Engineer: Which surface does the binder cover? The target is a tail protein from Pseudomonadota, possibly just one domain, and the binder is an antibody Fv.

Target: MNNDTQNSAIIELDEPIKRGDNFITSLTVRKPKAGALRGISLIELANLNVSALQIVLPRITEPTLTAHDIANMDPADLLAVGAEVAGFLASKADRLSVSPAK

Starting design: VH: EVQLVESGPGLVQPSQSLSITCTVSGFSLSRYAVHWVRQSPGKGLEWLGVIRTFGYTNYNAAFISRLSITKDNSKSQVFFKMNSLQPNDTAVYYCDRPSRRPGKEPYWGQGTLVTVSA VL: DVLMTQSPLSLPVSLGDQASISCRSSQTVLQLNGVTFLEWYLQKPGQSPKLLIYKASNRFYGVPDRFSGSGSGTDFTLKISRVEAEDLGVYYCFQANVFFYTFGGGTKLEIK

Predicted structure:
């Protein structure tokens, strides 16, 4: 069993997101499939551009985040969520394209 | 209580590999990334790399050719391996868990001294 | 990678002096929703680094108000308005990016 690879991550939020009478206190972030990346720049995603995150995160989060949630999200929580997505994509690119030798 | 404890060899001969195990408690590796940092008299603090919750890694470019970080979530262990050590790799090596919140200190291990003999 | 360059590397002072430490990054430090991910640490001999400033300008709990951080983009400054003996040690700036964390090279604050 490979415990070092998983299809989703659970991120606990420091600042819960209000949804009606309830609060979102944690998010499940799934590995993005090719369709989830449509319409975004990988460079902008790697830099955690809020517009790129507002496109990608609604496609891969449970509960589903809205563009409004992302624009008003606690910055540390947004970094934690965004880093998992951007870092996952960078790791995938490394596997497909380049030996680490220098 | 969150704790990280490094276990390493102490002394390494030139050109050999270094292996350090970081054992964590009080949190799950499926929810938190773990970072590696070293400190030497000549270079101060150097960030070496990270293993994230998904299991992917990012490395400092200066170390990428000889560094490998892996983990076992079920054992709460992170494994650090660095090849081709030389005397200037003598340092205290730490694993840490950064705070997810700006303004909170990260949790540092106590560090393990690794000496590469001349 | 993001490089963090501190100056000076050594800063000799007399007690009571003002001290100023510069940190320059090779790229704009990450900013999300108005927050800049730039921190300052003090490491005293025999101790682990301790957080002084986060979000470029916010003092951590228990840090005296003689410490202040400022700056944005690529240029950041830590000031100590009146240096006390307990302030001596090595100061590090630190940035967090999605892929890379970077410490500055350190500035040793020491008595003349």
């Amino acid at each position: 069993m490979n415990n070092d690879t998983q299809n989703s991550a659970i991120i606990e939020l420091d600042e819960p997101i209000k949804r009606g009478d309830n609060f979102i206190t944690s998010l499940t972030v799934r590995k993005p499939k090719a369709g989830a990346l449509r319409g975004i720049s990988l460079i902008e995603l790697a830099n955690l551009n809020v517009s790129a995150l507002q496109i990608v995160l609604p496609r891969i989060t449970e509960p589903t985040l809205t563009a409004h949630d992302i624009a008003n999200m606690d910055p540390a929580d947004l970094l934690a969520v965004g880093a998992e997505v951007a870092g996952f994509l960078a790791s995938k690119a490394d596997r497909l394209s380049v030996s680490p030798a220098k | 209580e969150v704790q990280l404890v490094e276990s390493g060899p102490g002394l390494v001969q030139p050109s050999q590999s270094l292996s350090i195990t970081c054992t964590v408690s009080g949190f799950s590796l499926s929810r938190y990334a773990v970072h590696w940092v070293r400190q030497s008299p000549g270079k101060g603090l150097e960030w070496l790399g990270v293993i994230r919750t998904f299991g992917y890694t990012n490395y400092n470019a200066a170390f990428i050719s000889r560094l490998s970080i892996t983990k076992d979530n079920s054992k709460s262990q992170v494994f650090f391996k660095m090849n081709s050590l030389q005397p200037n790799d003598t340092a205290v090596y730490y694993c840490d868990r950064p705070s997810r919140r700006p303004g909170k200190e990260p949790y540092w291990g106590q560090g393990t001294l690794v000496t590469v003999s001349a | 990678d993001v490089l963090m360059t501190q100056s000076p590397l050594s800063l000799p002072v007399s007690l009571g002096d003002q001290a100023s430490i510069s940190c320059r990054s090779s790229q704009t430090v990450l900013q999300l929703n108005g927050v800049t991910f730039l921190e300052w640490y003090l490491q005293k001999p025999g101790q682990s680094p301790k957080l002084l400033i986060y979000k470029a300008s916010n003092r951590f709990y228990g840090v005296p108000d003689r410490f202040s951080g400022s700056g944005s983009g690529t240029d950041f400054t830590l000031k100590i308005s009146r240096v006390e003996a307990e302030d001596l040690g090595v100061y590090y700036c630190f940035q967090a990016n999605v892929f890379f964390y970077t410490f500055g090279g350190g500035t040793k604050l020491e008595i003349k």

Analyst: It covers a largely hydrophobic helical face, a neighbouring strand and several acidic residues. All structures and binding effects here are computed, so however believable, they remain unmeasured. Numbering is sequential along each chain. Binder residues are marked heavy or light; all others are the target's. The starting design is our first reference.

Engineer: What happens with heavy F54H, heavy Y56H and light L32I?

Analyst: Heavy F54 touches Q6, S8, A9 and E84; heavy Y56, G87 and S91; light L32, L48, L78 and L79. Predicted binding is essentially unchanged, so the reference stays. In a shifted pose, the histidines hydrogen-bond to E84 and G87, and isoleucine keeps the leucine contacts. Losses elsewhere may offset the gains.

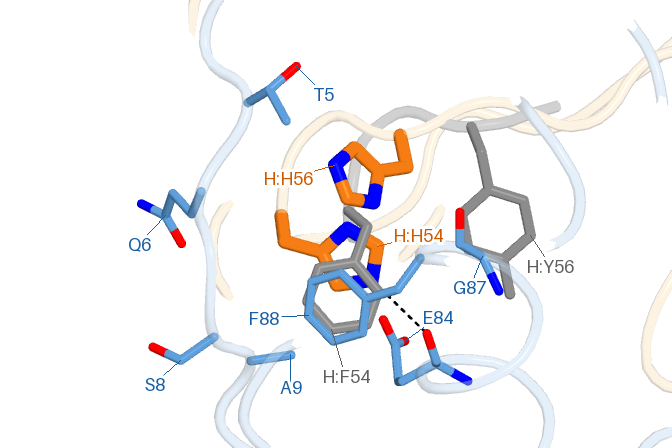
Heavy F54H and Y56H near target E84 and G87, with old side chains gray, new ones orange and target residues blue. The close-ups each come from a single predicted structure, whose polar contacts are dashed; the text counts only contacts that most of the models share.

Engineer: And heavy T53S with heavy F54R?

Analyst: The threonine hydrogen-bonds to Q6 and E84, both also touched by the phenylalanine. This candidate is predicted to bind more weakly. No reliable pose emerges to explain why.

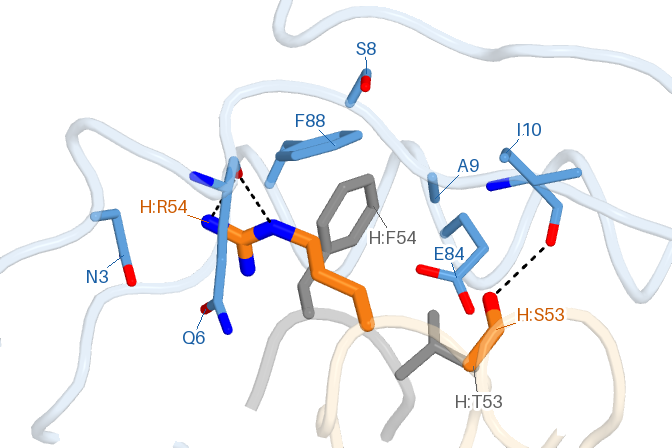
Heavy F54R and T53S near target Q6 and E84.

Engineer: Heavy Y56K, heavy R101M and light F99R?

Analyst: The originals rest against G87 and S91, D14, and A86, respectively. The modelled interaction gets much weaker. Placement is uncertain, but charged side chains may poorly replace rings on that uncharged surface.

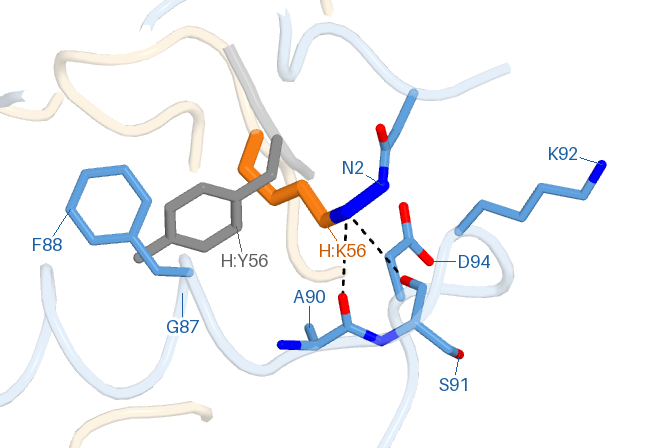
Heavy Y56K near target G87 and S91.

Engineer: What about heavy R31W and Y56W?

Analyst: The arginine touches I10 and forms a salt bridge with E12; the tyrosine meets G87 and S91. The modelled interaction gets stronger, making this the reference. The pose shifts, and heavy W31 loses the salt bridge, while heavy W56 spreads across K31, P32, E84, V85, G87 and F88. That broader packing plausibly helps, though neither replacement is isolated.

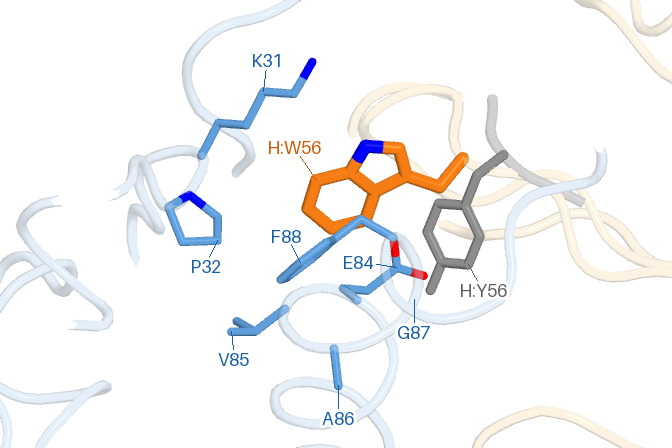
Heavy Y56W near target K31, E84 and F88.

Engineer: Heavy T53H, F54E, W56V and N58W together?

Analyst: Heavy T53 bonds to E84, heavy F54 and W56 share K31, and heavy N58 bonds to the G87 and A90 backbone. Predicted binding is far weaker, with no dependable pose. Shrinking the tryptophan and putting an acid near E84 could both hurt.

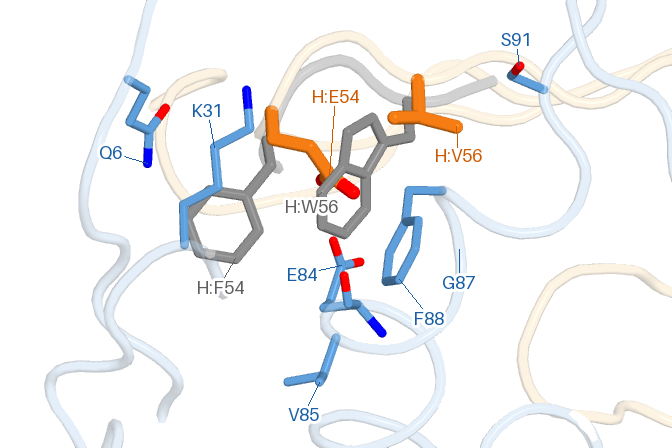
Heavy F54E and W56V, overlaid on the earlier pose, near target K31 and E84.

Engineer: How about heavy S30R, W56F and R101K?

Analyst: The serine grazes Q6, the tryptophan covers its broad patch, and the arginine touches D14. The candidate is predicted to bind more weakly. Heavy R30 meets Q6 and heavy K101 keeps D14, but heavy F56 retains only K31 and F88, suggesting the smaller ring covers too little.

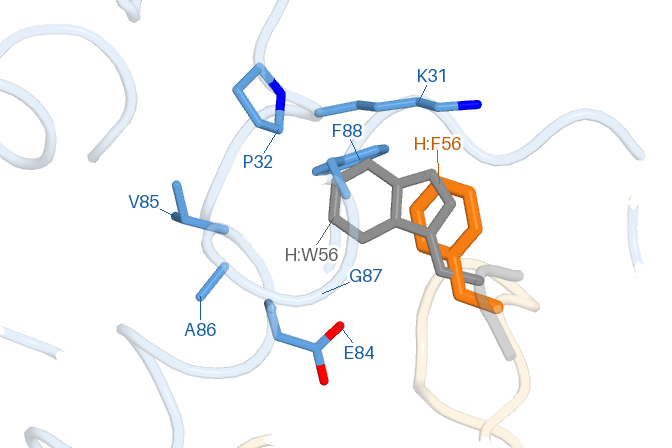
Heavy W56F near target K31 and F88.

Engineer: Heavy W31T, heavy G55S and light V35G?

Analyst: The tryptophan lies against I10 and E12, the glycine has no steady partner, and the valine touches P75. Tighter binding is predicted, and all three enter the reference. The new residues merely brush I10, D4 and P75, while light N33 gains a hydrogen bond to the I70 backbone. The loops may settle better, but the cause is unclear.

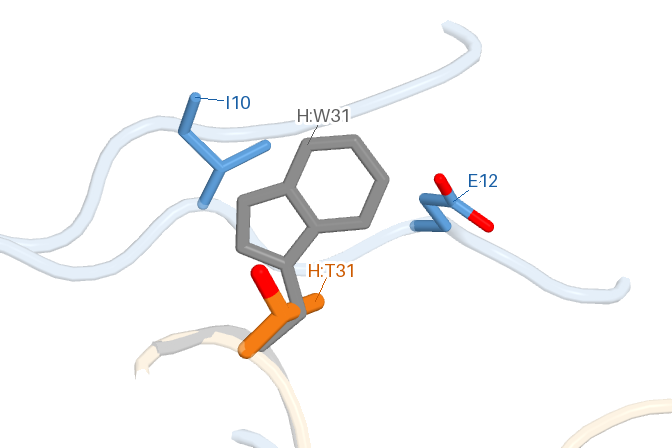
Heavy W31T near target I10 and E12.

Engineer: What do heavy S30N, W56G and P102T do?

Analyst: The serine's backbone bonds to Q6, the tryptophan covers K31, E84, G87 and F88, and the proline skims D14 and E15. The modelled interaction weakens. Asparagine and threonine keep similar partners, but glycine holds nothing steadily, so the missing ring is the likeliest cost.

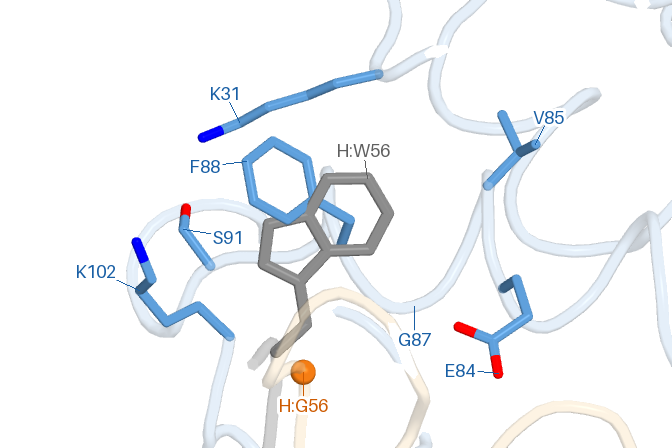
Heavy W56G near target G87 and F88.

Engineer: Heavy T53H and W56I, with light K55L and F99I?

Analyst: Both heavy residues touch E84, light K55 pairs with D74, and light F99 covers A46, A86 and A90. Weaker binding is predicted. Histidine still bonds to E84, but the D74 salt bridge disappears and both isoleucines cover less than the rings did. Any of these losses could matter.

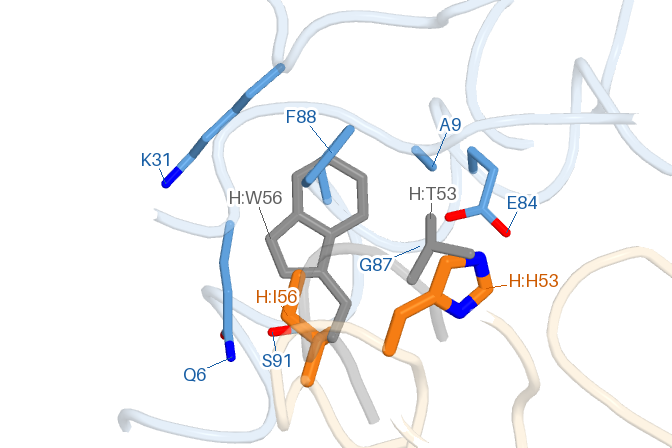
Heavy W56I and T53H near target E84 and F88.

Engineer: Heavy N58V, Y59H and P102E, plus light L32W?

Analyst: Those heavy residues make glancing contact at most, while light L32 sits against L48 and L79. The modelled interaction becomes much weaker, and the pose is unresolved. Tryptophan may crowd the leucines, and glutamate may repel D14 and E15.

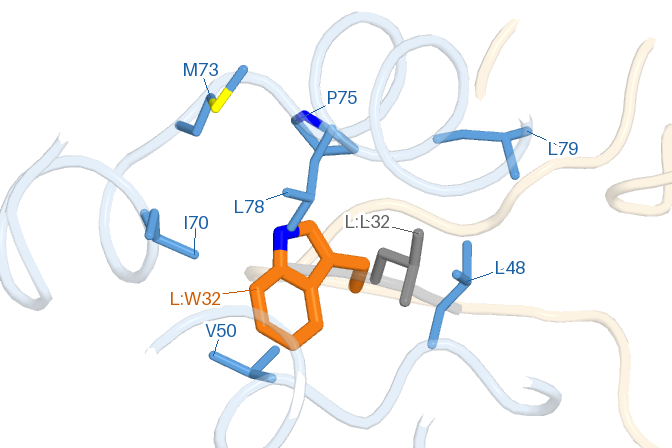
Light L32W, overlaid on the earlier pose, near target L48 and L79.

Engineer: And heavy Y32F, T53R and F54P?

Analyst: The tyrosine bonds to E12, the threonine to E84, and the phenylalanine spans Q6, S8, A9, R30 and K31. This candidate is predicted to bind more weakly. Heavy R53 forms a salt bridge with E84, but heavy F32 loses the E12 bond and heavy P54 covers less. The pose also shifts, taking heavy W56 off K31 and F88; these losses probably outweigh the bridge.

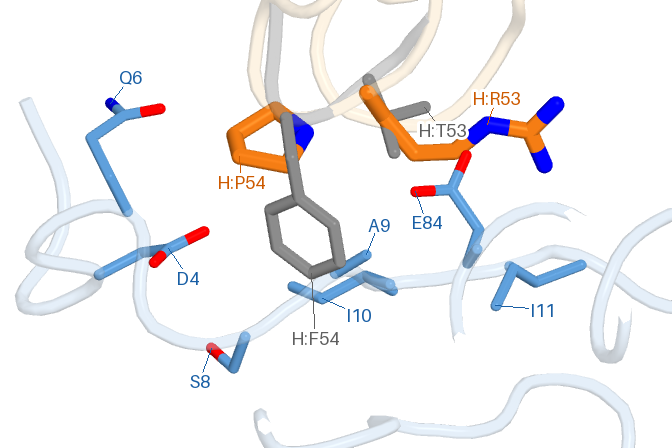
Heavy F54P and T53R near target A9 and E84, with the old binder overlaid on the new pose.

Engineer: Heavy F54R, heavy W56Y and light N33D?

Analyst: Both original rings touch K31, and the asparagine bonds to the backbone of I70, A71 and M73. Predicted binding weakens sharply. No trustworthy pose results, but aspartate cannot donate side-chain hydrogen bonds to backbone carbonyls, which may contribute.

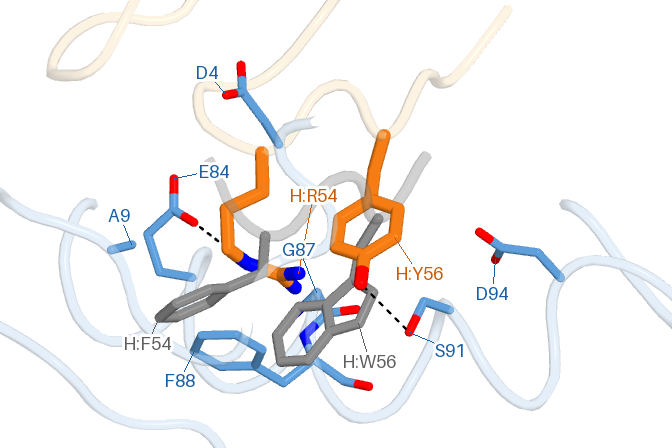
Heavy F54R and W56Y near target E84 and F88.

Engineer: What of heavy R52F, F54Q and Y59R, with light L32F?

Analyst: Heavy R52 touches A83, heavy F54 the surface around A9, and heavy Y59 nothing consistently; light L32 meets L48 and L79. The modelled interaction gets far weaker. Heavy F52 keeps A83, heavy Q54 moves to F88, heavy R59 bonds to L96, and light F32 slides to V50, P75 and L78. The shifted pose separates heavy W56 from K31 and F88, a possible cause.

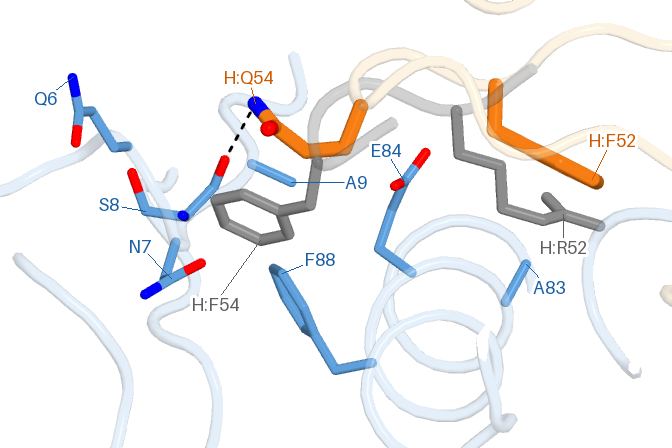
Heavy F54Q and R52F near target A83 and F88.

Engineer: Heavy Y32H, F54G, N58A and R101K?

Analyst: In order, the originals bond to E12, cover the A9 region, graze G87, A90 and S91, and hold D14. The candidate is predicted to bind more tightly and becomes the reference. Heavy H32 touches E12, heavy G54 makes little contact, heavy A58 meets L96, and heavy K101 adds a salt bridge with E15. The pose shifts, bringing heavy W47 against V98 and P100. Smaller side chains may permit this reseating, though no replacement can take sole credit.

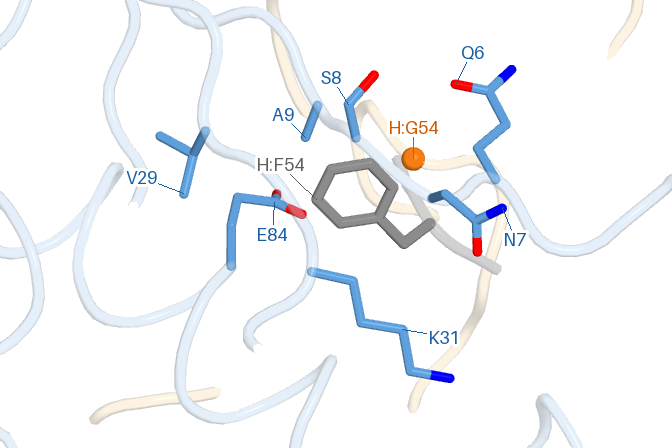
Heavy F54G near target Q6, A9 and E84.

Engineer: Heavy T31S, T53S and S55G, with light Y101F?

Analyst: Both threonines contact I10, and heavy T53 also bonds to E84. The serine brushes N3 and Q6, the tyrosine P100. The modelled interaction gets weaker. The new serines keep the threonines' partners, but heavy W47 loses V98 and P100, and heavy Y59 its bond to R95, suggesting a looser hold on the target's C-terminal segment.

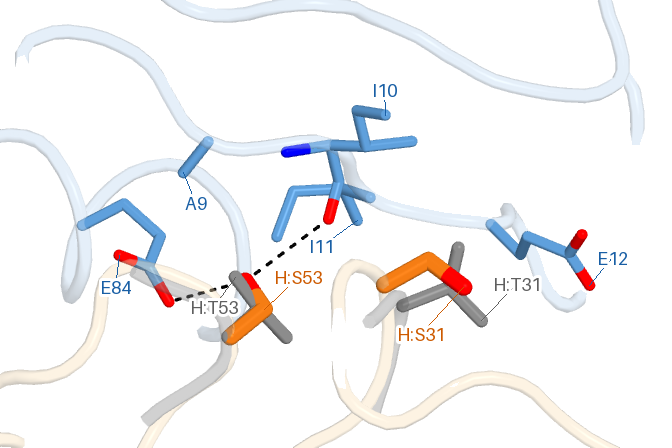
Heavy T53S and T31S near target I10 and E84.

Engineer: Heavy R52K and T57I, with light L32P and N97D?

Analyst: The arginine pairs with E84, and the threonine bonds to the D94 and L96 backbone. The leucine sits among L48, L78 and L79, and the asparagine grazes L79. Much weaker binding is predicted. Without a credible pose, I can only suspect loop distortion by proline or lost hydrogen bonds.

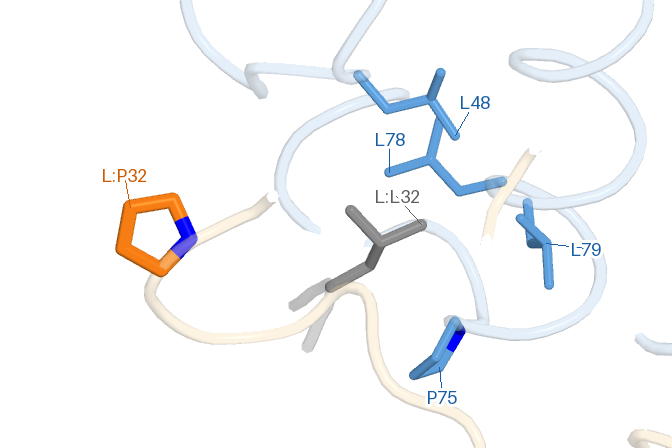
Light L32P, overlaid on the earlier pose, near target L48, L78 and L79.

Engineer: And heavy G54S with heavy K104Y?

Analyst: The glycine skims Q6, S8, A9 and E84; the lysine forms a salt bridge with D14. This candidate is predicted to bind far more weakly. Serine gains a bond to E84, but tyrosine finds no stable partner, and contacts with R95, L96 and P100 are lost. The missing charge pair may matter, though the replacements cannot be separated.

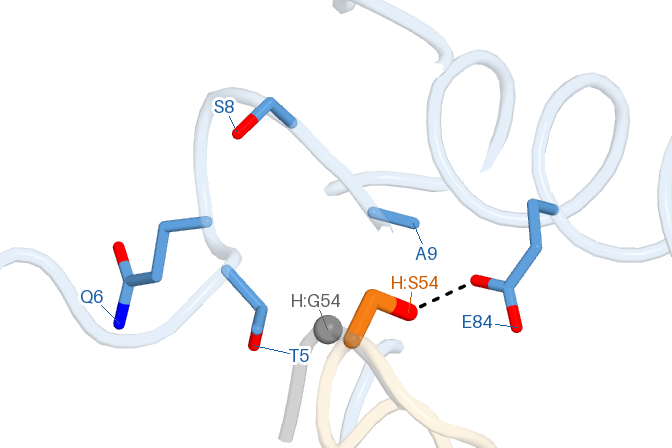
Heavy G54S near target A9 and E84.

Engineer: Which design comes out best?

Analyst: The current reference, which is predicted to bind far more tightly than the start. It carries heavy R31T, Y32H, F54G, G55S, Y56W, N58A and R101K, plus light V35G.

Final design: VH: EVQLVESGPGLVQPSQSLSITCTVSGFSLSTHAVHWVRQSPGKGLEWLGVIRTGSWTAYNAAFISRLSITKDNSKSQVFFKMNSLQPNDTAVYYCDRPSRKPGKEPYWGQGTLVTVSA VL: DVLMTQSPLSLPVSLGDQASISCRSSQTVLQLNGGTFLEWYLQKPGQSPKLLIYKASNRFYGVPDRFSGSGSGTDFTLKISRVEAEDLGVYYCFQANVFFYTFGGGTKLEIK

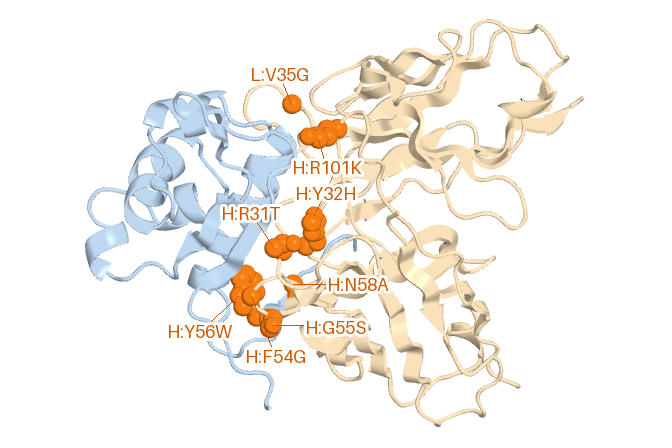
The final complex, target pale blue and binder pale orange, with side chains that differ from the start as orange spheres.

Engineer: So what does this target want from a binder?

Analyst: The predictions favor hydrophobic cover on the helices: heavy W56 over G87 and F88, an aliphatic residue like light L32 among the leucines, and aromatic light F37 and F99 alongside. They favor positive charges facing the acids, with heavy R52 at E84, heavy K101 at E15 and heavy K104 at D14. Heavy T53 and light N33 supply hydrogen bonds. Small heavy G54 and A58 accompany a pose in which heavy T57, Y59 and A61 pair backbones with the target's C-terminal segment.

They argue against shrinking heavy W56, putting bulky rings or proline at light position 32, and adding acids near the interface. Every candidate combines replacements, so these single-position preferences remain inferences.